# Editing a minibinder against a Bacillota HEPN domain protein

The target is a HEPN domain-containing protein from Bacillota, possibly one domain of a longer chain. Its site spans helices and loops and mixes aromatic with charged side chains.

Target sequence: MPEQMDPIKAARLLERWISFYGMDDKDAWPREDYPFVKQSCEAMRLAIELLRGNKASADVDVKRAAAQLGKWPKVHSMDDPEYWESEDFPFVQNTLEAIRFAASFLREMQASRSS

Starting binder, 68 residues: MRLRFNLSREEAEAALRILEDALEEQSRIAEEAERRGDGEGAEAARRFRKRLLQLFMAVFFYIKENLQ

Backbone model:
């Protein structure tokens, strides 16, 4: 069955990812890692709002969020099946697609505002 | 990663503290290796750190799913 990403599905997957991995909980992450995790959580939450059609955001925040979302998958090896348990990997892959979709969505929104 | 061991909350929380210390140590090892020009050593420390992070997350989710 072909997978089709859309704004609502992407927003739902990002919400699930934040919750499942405690991205808004500093105790869920090593102290050294949490600044990056916190910034990524903020980027995901902005993306969720924009994917759902809320449009009140500063251009600099949209650009920053897109860049942050672009970094997350490589930092956490989301495309490496050896890094993840096999029973979790479908969720990881679906969320990777959601992150890439969201980053692209924000970049297109930013490009539209600048042109 | 999911853990299937029978840990108490106190044991699991102690494991998280131990893992965090190990993560910080591998960061220092990687930084020192880079200053020395030892790219292989730096990469090895970073690779090991990534495995330690995965274990940290597994212990955290063990607590969240099993120990509330």
């Amino acid at each position: 069955m072909p997978e089709q990403m859309d704004p609502i599905k992407a927003a739902r997957l990002l919400e699930r990812w934040i919750s499942f991995y405690g991205m808004d909980d500093k105790d869920a992450w090593p102290r050294e890692d949490y600044p990056f995790v916190k910034q990524s959580c903020e980027a995901m939450r902005l993306a969720i709002e924009l994917l759902r059609g809320n449009k009140a955001s500063a251009d600099v925040d949209v650009k920053r969020a897109a860049a942050q979302l672009g970094k997350w998958p490589k930092v956490h090896s989301m495309d490496d099946p050896e890094y993840w348990e096999s029973e979790d990997f479908p969720f990881v892959q679906n969320t990777l697609e959601a992150i890439r979709f969201a980053a692209s969505f924000l970049r297109e929104m930013q490009a539209s505002r600048s042109s | 990663m999911r853990l299937r061991f029978n840990l108490s909350r106190e044991e699991a929380e102690a494991a998280l503290r131990i893992l965090e210390d190990a993560l910080e140590e591998q960061s220092r090892i990687a930084e020192e290796a880079e200053r020395r020009g030892d790219g292989e050593g730096a990469e090895a420390a970073r690779r090991f750190r990534k495995r330690l992070l995965q274990l940290f997350m597994a212990v955290f989710f063990y607590i969240k799913e099993n120990l509330q």

The site includes target F20 and Y21, the stretch from D27 to D33, and a patch around S77 and Y83. The binder meets it mainly with two helices. Below, target residues are marked as such, and all others belong to the binder. Structures and binding effects are model predictions, so experiments might show something different.

## E24D+Q54G+F56W+F61L

In helix 1, E24 forms a salt bridge with target R31. In helix 2, Q54 rests against target Y83, F56 against target W29 and P30, and F61 against target F20 and Y21. This variant's predicted interaction loses strength against the running best, the starting design. No reliable bound structure emerges, so contacts cannot explain the loss.

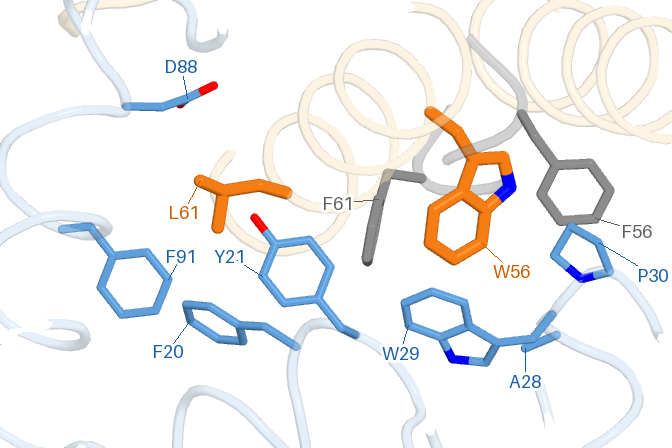
F56W+F61L near target F20, Y21, W29 and P30, with old side chains gray, new ones orange and target residues blue. In every panel, a dashed line is a polar contact in that particular model; some don't hold up in repeat predictions, and the text doesn't count them.

## E20D

E20, in helix 1, lies against target P30 and R31 and hydrogen bonds to the latter's backbone. With E20D, the binder's modelled hold on the target tightens, and the edit is carried forward. D20 keeps those contacts, and both it and its neighbour D21 gain salt bridges to target R31. The shorter acid probably lets the arginine settle against both carboxylates.

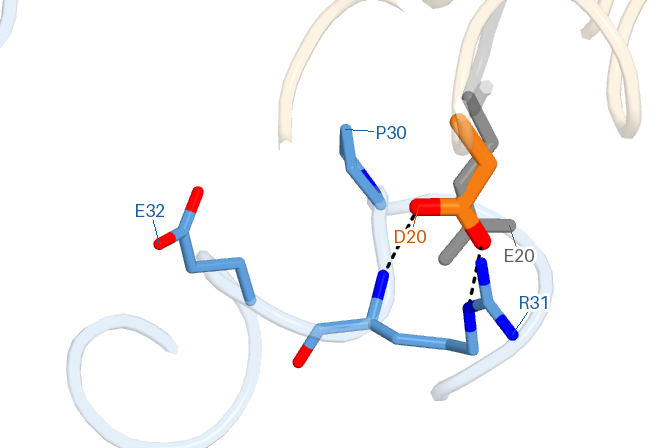
E20D beside target P30, R31 and E32.

## E24Q+S27P+K50I+F60N

E24 pairs with target R31, S27 hydrogen bonds to target E32 and K50 to target S77, and F60 covers target D27 and A28. The binder with these edits is expected to bind far less avidly than the running best. Its placement is uncertain. Proline may disrupt helix 1, though any of the edits could contribute.

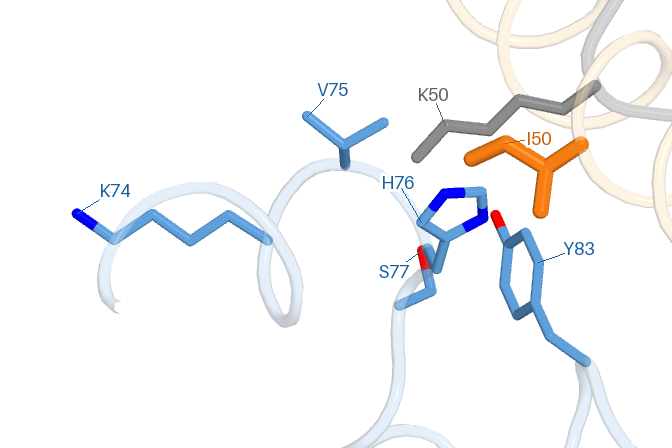
K50I near target H76, S77 and Y83.

## L53V+F56A

In helix 2, L53 touches target P30, while F56 touches target W29 and P30. L53V+F56A greatly weakens predicted binding. The complex cannot be modelled with confidence, but the smaller side chains plausibly leave this nonpolar patch poorly covered.

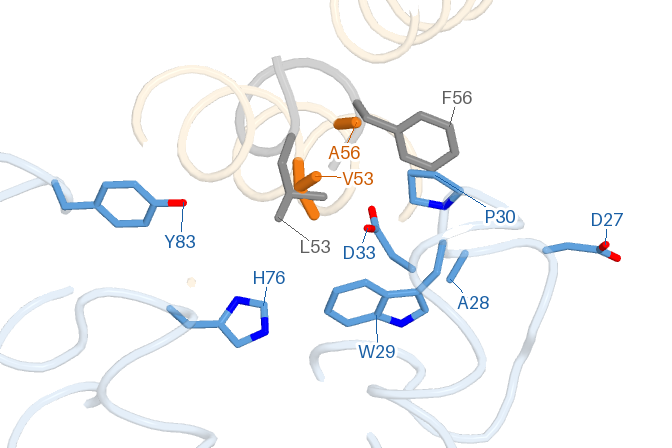
L53V+F56A around target W29 and P30.

## E24V+M57K

E24 makes its salt bridge to target R31, and M57, in helix 2, sits against target Y21 and W29. Predicted binding after E24V+M57K is improved, and both edits join the running best.

V24 now touches target E32. K57 stays against target W29 and hydrogen bonds to the backbone of target Y21 and A28, while K50 gains contact with target Y83. Lysine may suit position 57 because its carbon chain can lie along a ring while its amine reaches backbone carbonyls. Neither edit is tested alone, so neither can take the credit.

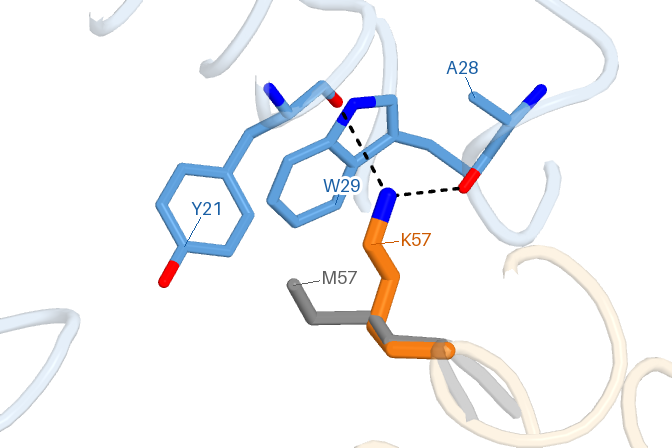
M57K among target Y21, A28 and W29.

## S27T+K50R+L53F+F60H

S27 hydrogen bonds to target E32, and K50 to target S77 while leaning on target Y83. L53 meets target P30, and F60 meets target D27 and A28. The variant's computed interaction gains strength over the running best, and all four edits are kept.

T27 retains the hydrogen bond and adds packing against target E32, and R50 has the same partners as the lysine. F53 spreads across target W29, P30 and D33, H60 touches only target A28, and K64 gains a hydrogen bond to the backbone of target F20. Broader packing may explain the gain, which belongs to the edits as a set.

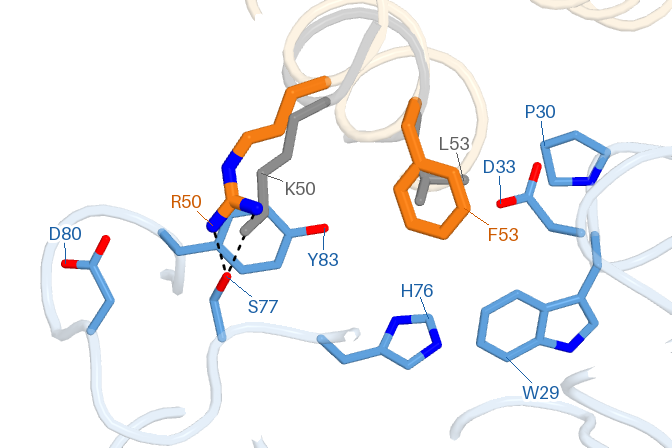
K50R+L53F with target W29, P30, D33, S77 and Y83.

## R50S+F56K

R50 engages target S77 and Y83, and F56 lies over target W29 and P30. With R50S+F56K, the predicted hold loosens sharply. No dependable binding arrangement is found. Serine may be too short to replace arginine, and lysine would bring a charge to a nonpolar contact.

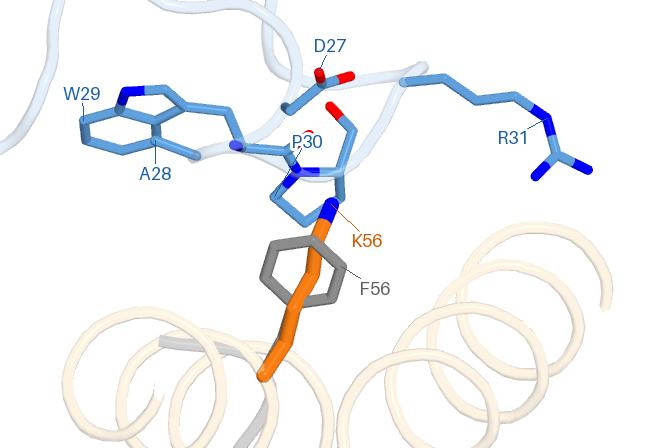
F56K, overlaid on the earlier design's pose, near target W29 and P30.

## M1N+D20F+T27H+R50M

The backbone of M1, in a loop, hydrogen bonds to target E85. D20 contacts target P30 and R31, T27 target E32, and R50 target S77 and Y83. This binder is predicted to bind much less avidly than the running best. Its position on the target is unresolved, though giving up several polar contacts together is a plausible cause.

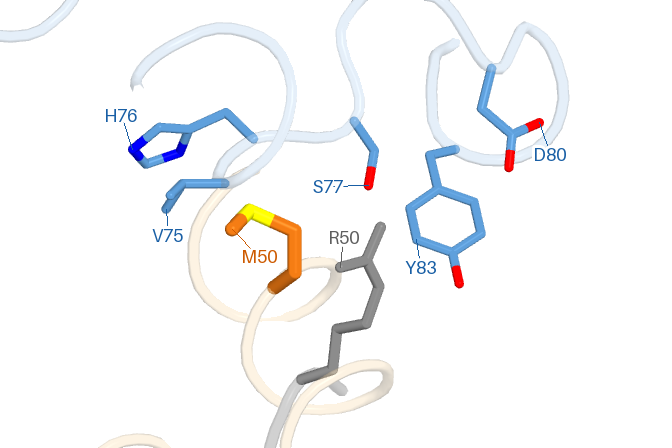
R50M near target S77, D80 and Y83.

## F53Y+F56Y

Both phenylalanines cover target W29 and P30, and F53 also reaches target D33. F53Y+F56Y greatly weakens modelled binding. Y53 adds a hydrogen bond to target H76 and Y56 bonds to the backbone of target D27 and W29, but F61 loses target Y21. The new bonds may not repay the cost of stripping water from the hydroxyls and fitting them into the interface.

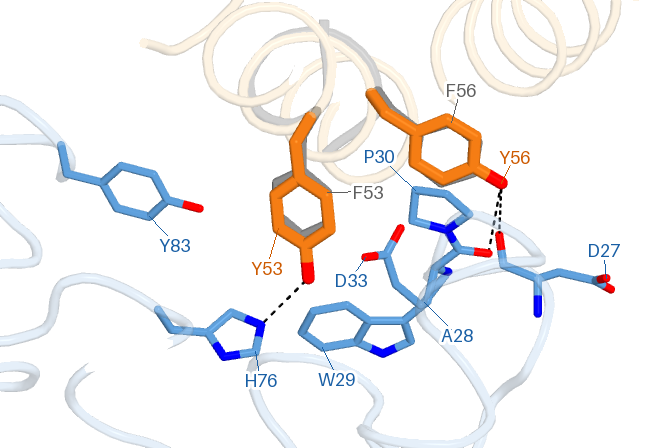
F53Y+F56Y with target D27, W29, P30 and H76.

## L23E+F56Y

L23, in helix 1, touches target P30, as does F56, which also meets target W29. Computed binding after L23E+F56Y is much reduced. There is no trustworthy structure to inspect, but both edits add polarity around the target proline, which probably prefers nonpolar neighbours.

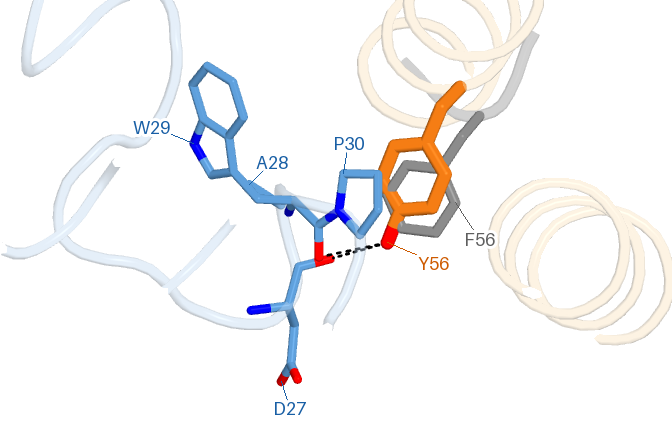
F56Y beside target D27, A28, W29 and P30.

## D20E

D20 touches target P30 and holds target R31 through both backbone and side chain. The variant restoring glutamate makes a predicted interaction that loses strength against the running best. E20 keeps the packing and backbone hydrogen bond, but neither it nor D21 forms a salt bridge to target R31. Since the charge is the same, side-chain length is the likely cause.

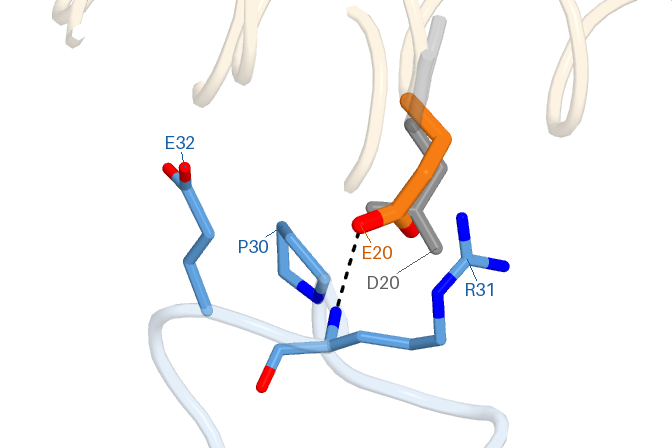
D20E beside target P30, R31 and E32.

## K57R+K64F

K57 bonds to the backbone of target Y21 and A28 and lies along target W29. Further along helix 2, K64 bonds to the backbone of target F20. With K57R+K64F, the modelled hold loosens. R57 reproduces the lysine's contacts, whereas F64 finds no lasting partner. That suggests a cost at position 64, although the bulkier arginine could also matter.

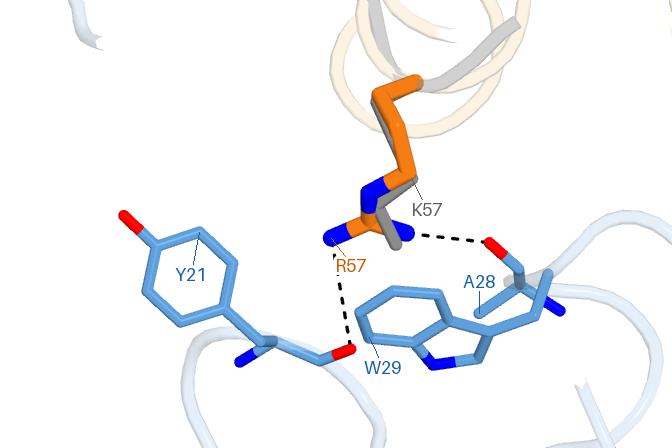
K57R among target Y21, A28 and W29.

## M1E+D20S+H60A+F61W

M1 bonds through its backbone to target E85, and D20 engages target P30 and R31. H60 touches target A28, and F61 target F20 and Y21. The edited binder is expected to bind far less avidly than the running best. It has no well-defined placement, so the loss cannot be traced to particular contacts.

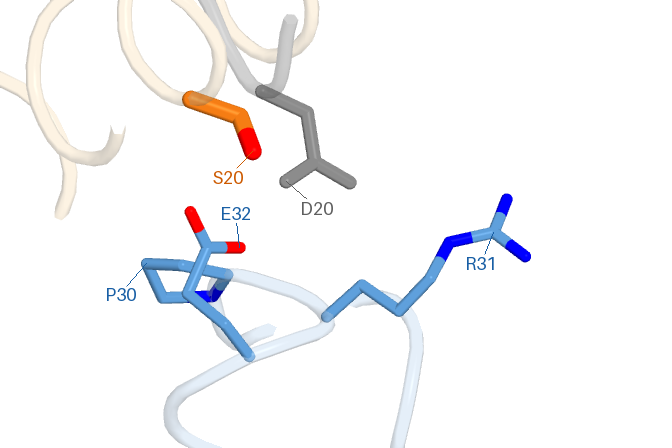
D20S near target P30, R31 and E32.

## T27R+K64L

T27 packs against and hydrogen bonds to target E32, and K64 bonds to the backbone of target F20. T27R+K64L severely weakens predicted binding. R27 makes a salt bridge with target E32, but L64 has no stable contact, R50 loses its bond to target S77, and K57 leaves target W29. The new charge pair apparently cannot offset these losses along helix 2.

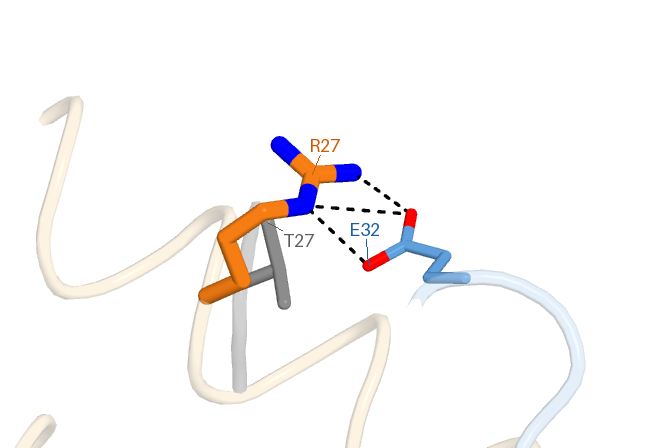
T27R beside target E32.

## F53K

F53 spans target W29, P30 and D33. Modelled binding after F53K is reduced. K53 still touches target W29 and gains a salt bridge with target D33, but no longer covers target P30. This single edit suggests that the ring's packing is worth more here than a charge pair.

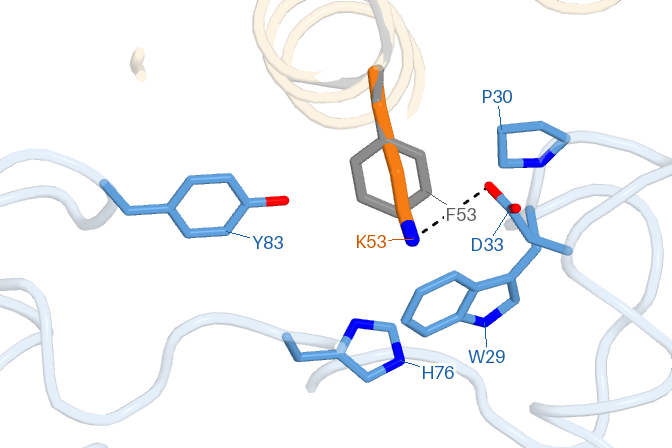
F53K with target W29, P30 and D33.

## F56L

F56 rests on target W29 and P30. The F56L variant's computed interaction loses a great deal of strength against the running best. L56 touches the same residues, but the surroundings shift: R50 loses target S77, F53 loses target D33 and K57 loses target W29, while V24 picks up target R31 and F53 target Y83. The flat phenyl ring probably seats the binder in a way that branched leucine cannot.

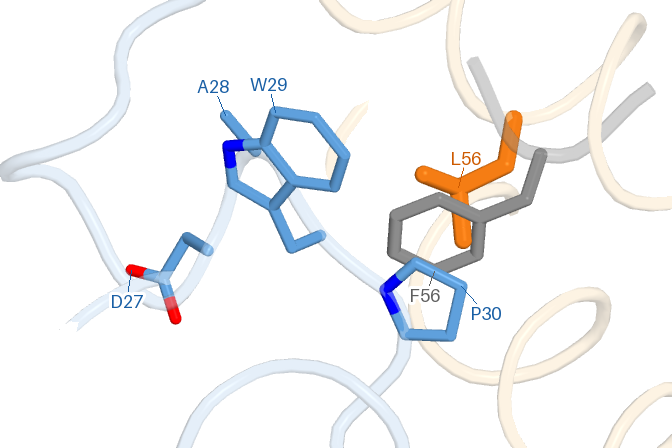
F56L near target A28, W29 and P30.

## D21P+F53W

D21 forms a salt bridge with target R31, and F53 covers target W29, P30 and D33. With D21P+F53W, the predicted hold becomes far looser. W53 extends to target Y83 and W84 and hydrogen bonds to target D33, but P21 makes no persistent contact. D20 also parts from target P30, R50 loses its bond to target S77, and Q54 its packing against target Y83. Proline may distort helix 1, and the larger ring may displace helix 2.

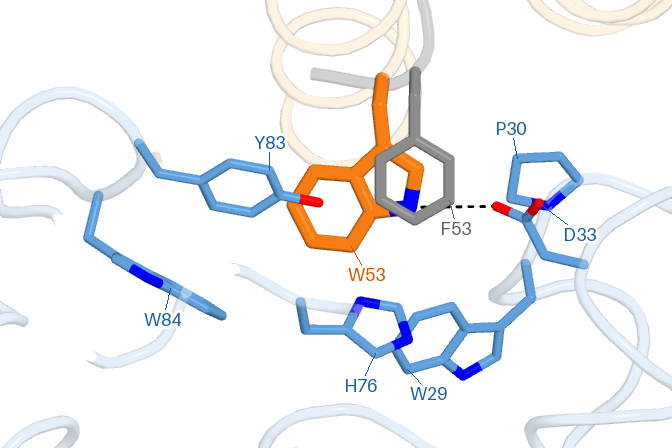
F53W among target W29, P30, D33, Y83 and W84.

## D20Y+H60Y

D20 engages target P30 and R31, and H60 sits against target A28. The binder with both tyrosines is predicted to bind much less avidly than the running best. Its bound geometry is unclear. Tyrosine cannot supply the aspartate's salt bridge, and added bulk at either position may also interfere.

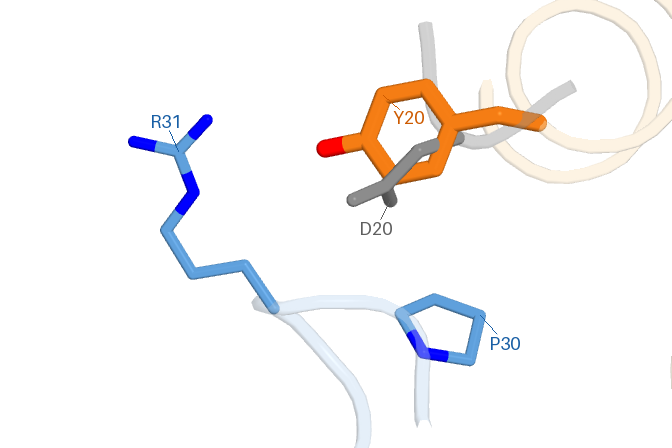
D20Y beside target P30 and R31.

## D20E+K64F

D20 touches target P30 and pairs with target R31, while K64 bonds to the backbone of target F20. D20E+K64F greatly weakens computed binding. This time E20 keeps a salt bridge to target R31, but D21 again loses its own, V24 leaves target E32, and F64 holds no consistent contact. Losses on the two helices probably add up.

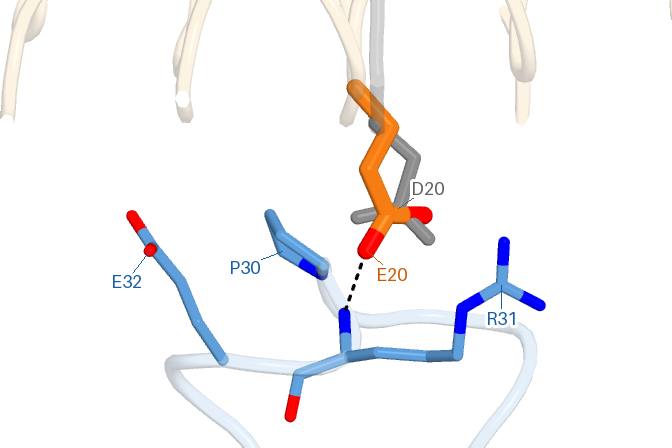
D20E with target P30, R31 and E32.

## The resulting design

The overall best carries E20D+E24V+S27T+K50R+L53F+M57K+F60H. It is predicted to bind far better than the starting design, and its interface is modelled with confidence.

Final sequence: MRLRFNLSREEAEAALRILDDALVEQTRIAEEAERRGDGEGAEAARRFRRRLFQLFKAVHFYIKENLQ

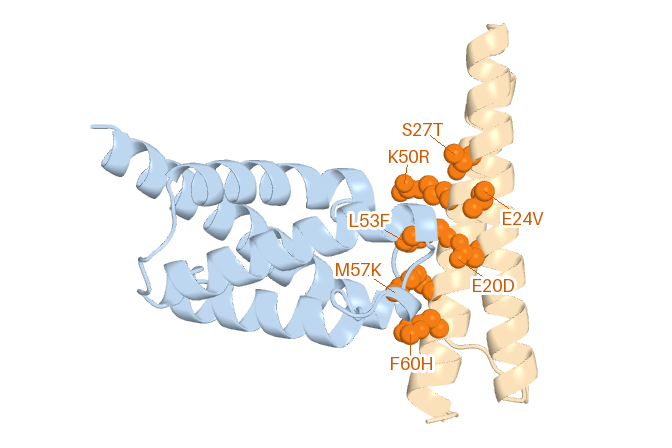
The whole final complex, with the target pale blue, the binder pale orange and side chains that differ from the start as orange spheres.

## What this target wants from a binder

The predictions favor a nonpolar cover over target W29 and P30, made of phenylalanines at 53 and 56 with L23 alongside. They also favor aspartate over glutamate at 20, where D20 and D21 can share target R31. Single edits support D20, F53 and F56, with an especially large predicted loss when F56 becomes leucine.

Around that core, the favored design offers long hydrogen bond donors: K57 and K64 to the target backbone, and R50 to target S77. The compact V24 and T27 meet target E32, R49 pairs with target E32 and D33, and Q54 contacts target Y83. H60 touches target A28, and F61 covers target F20 and Y21. These preferences are less certain, since the positions change only in combination or, for R49, not at all.

The predictions argue against shrinking the central rings or making them polar, and disfavor the variants that put proline in helix 1 or a hydrophobic residue at 64. They do not reward an added salt bridge or hydrogen bond that comes at the expense of core packing.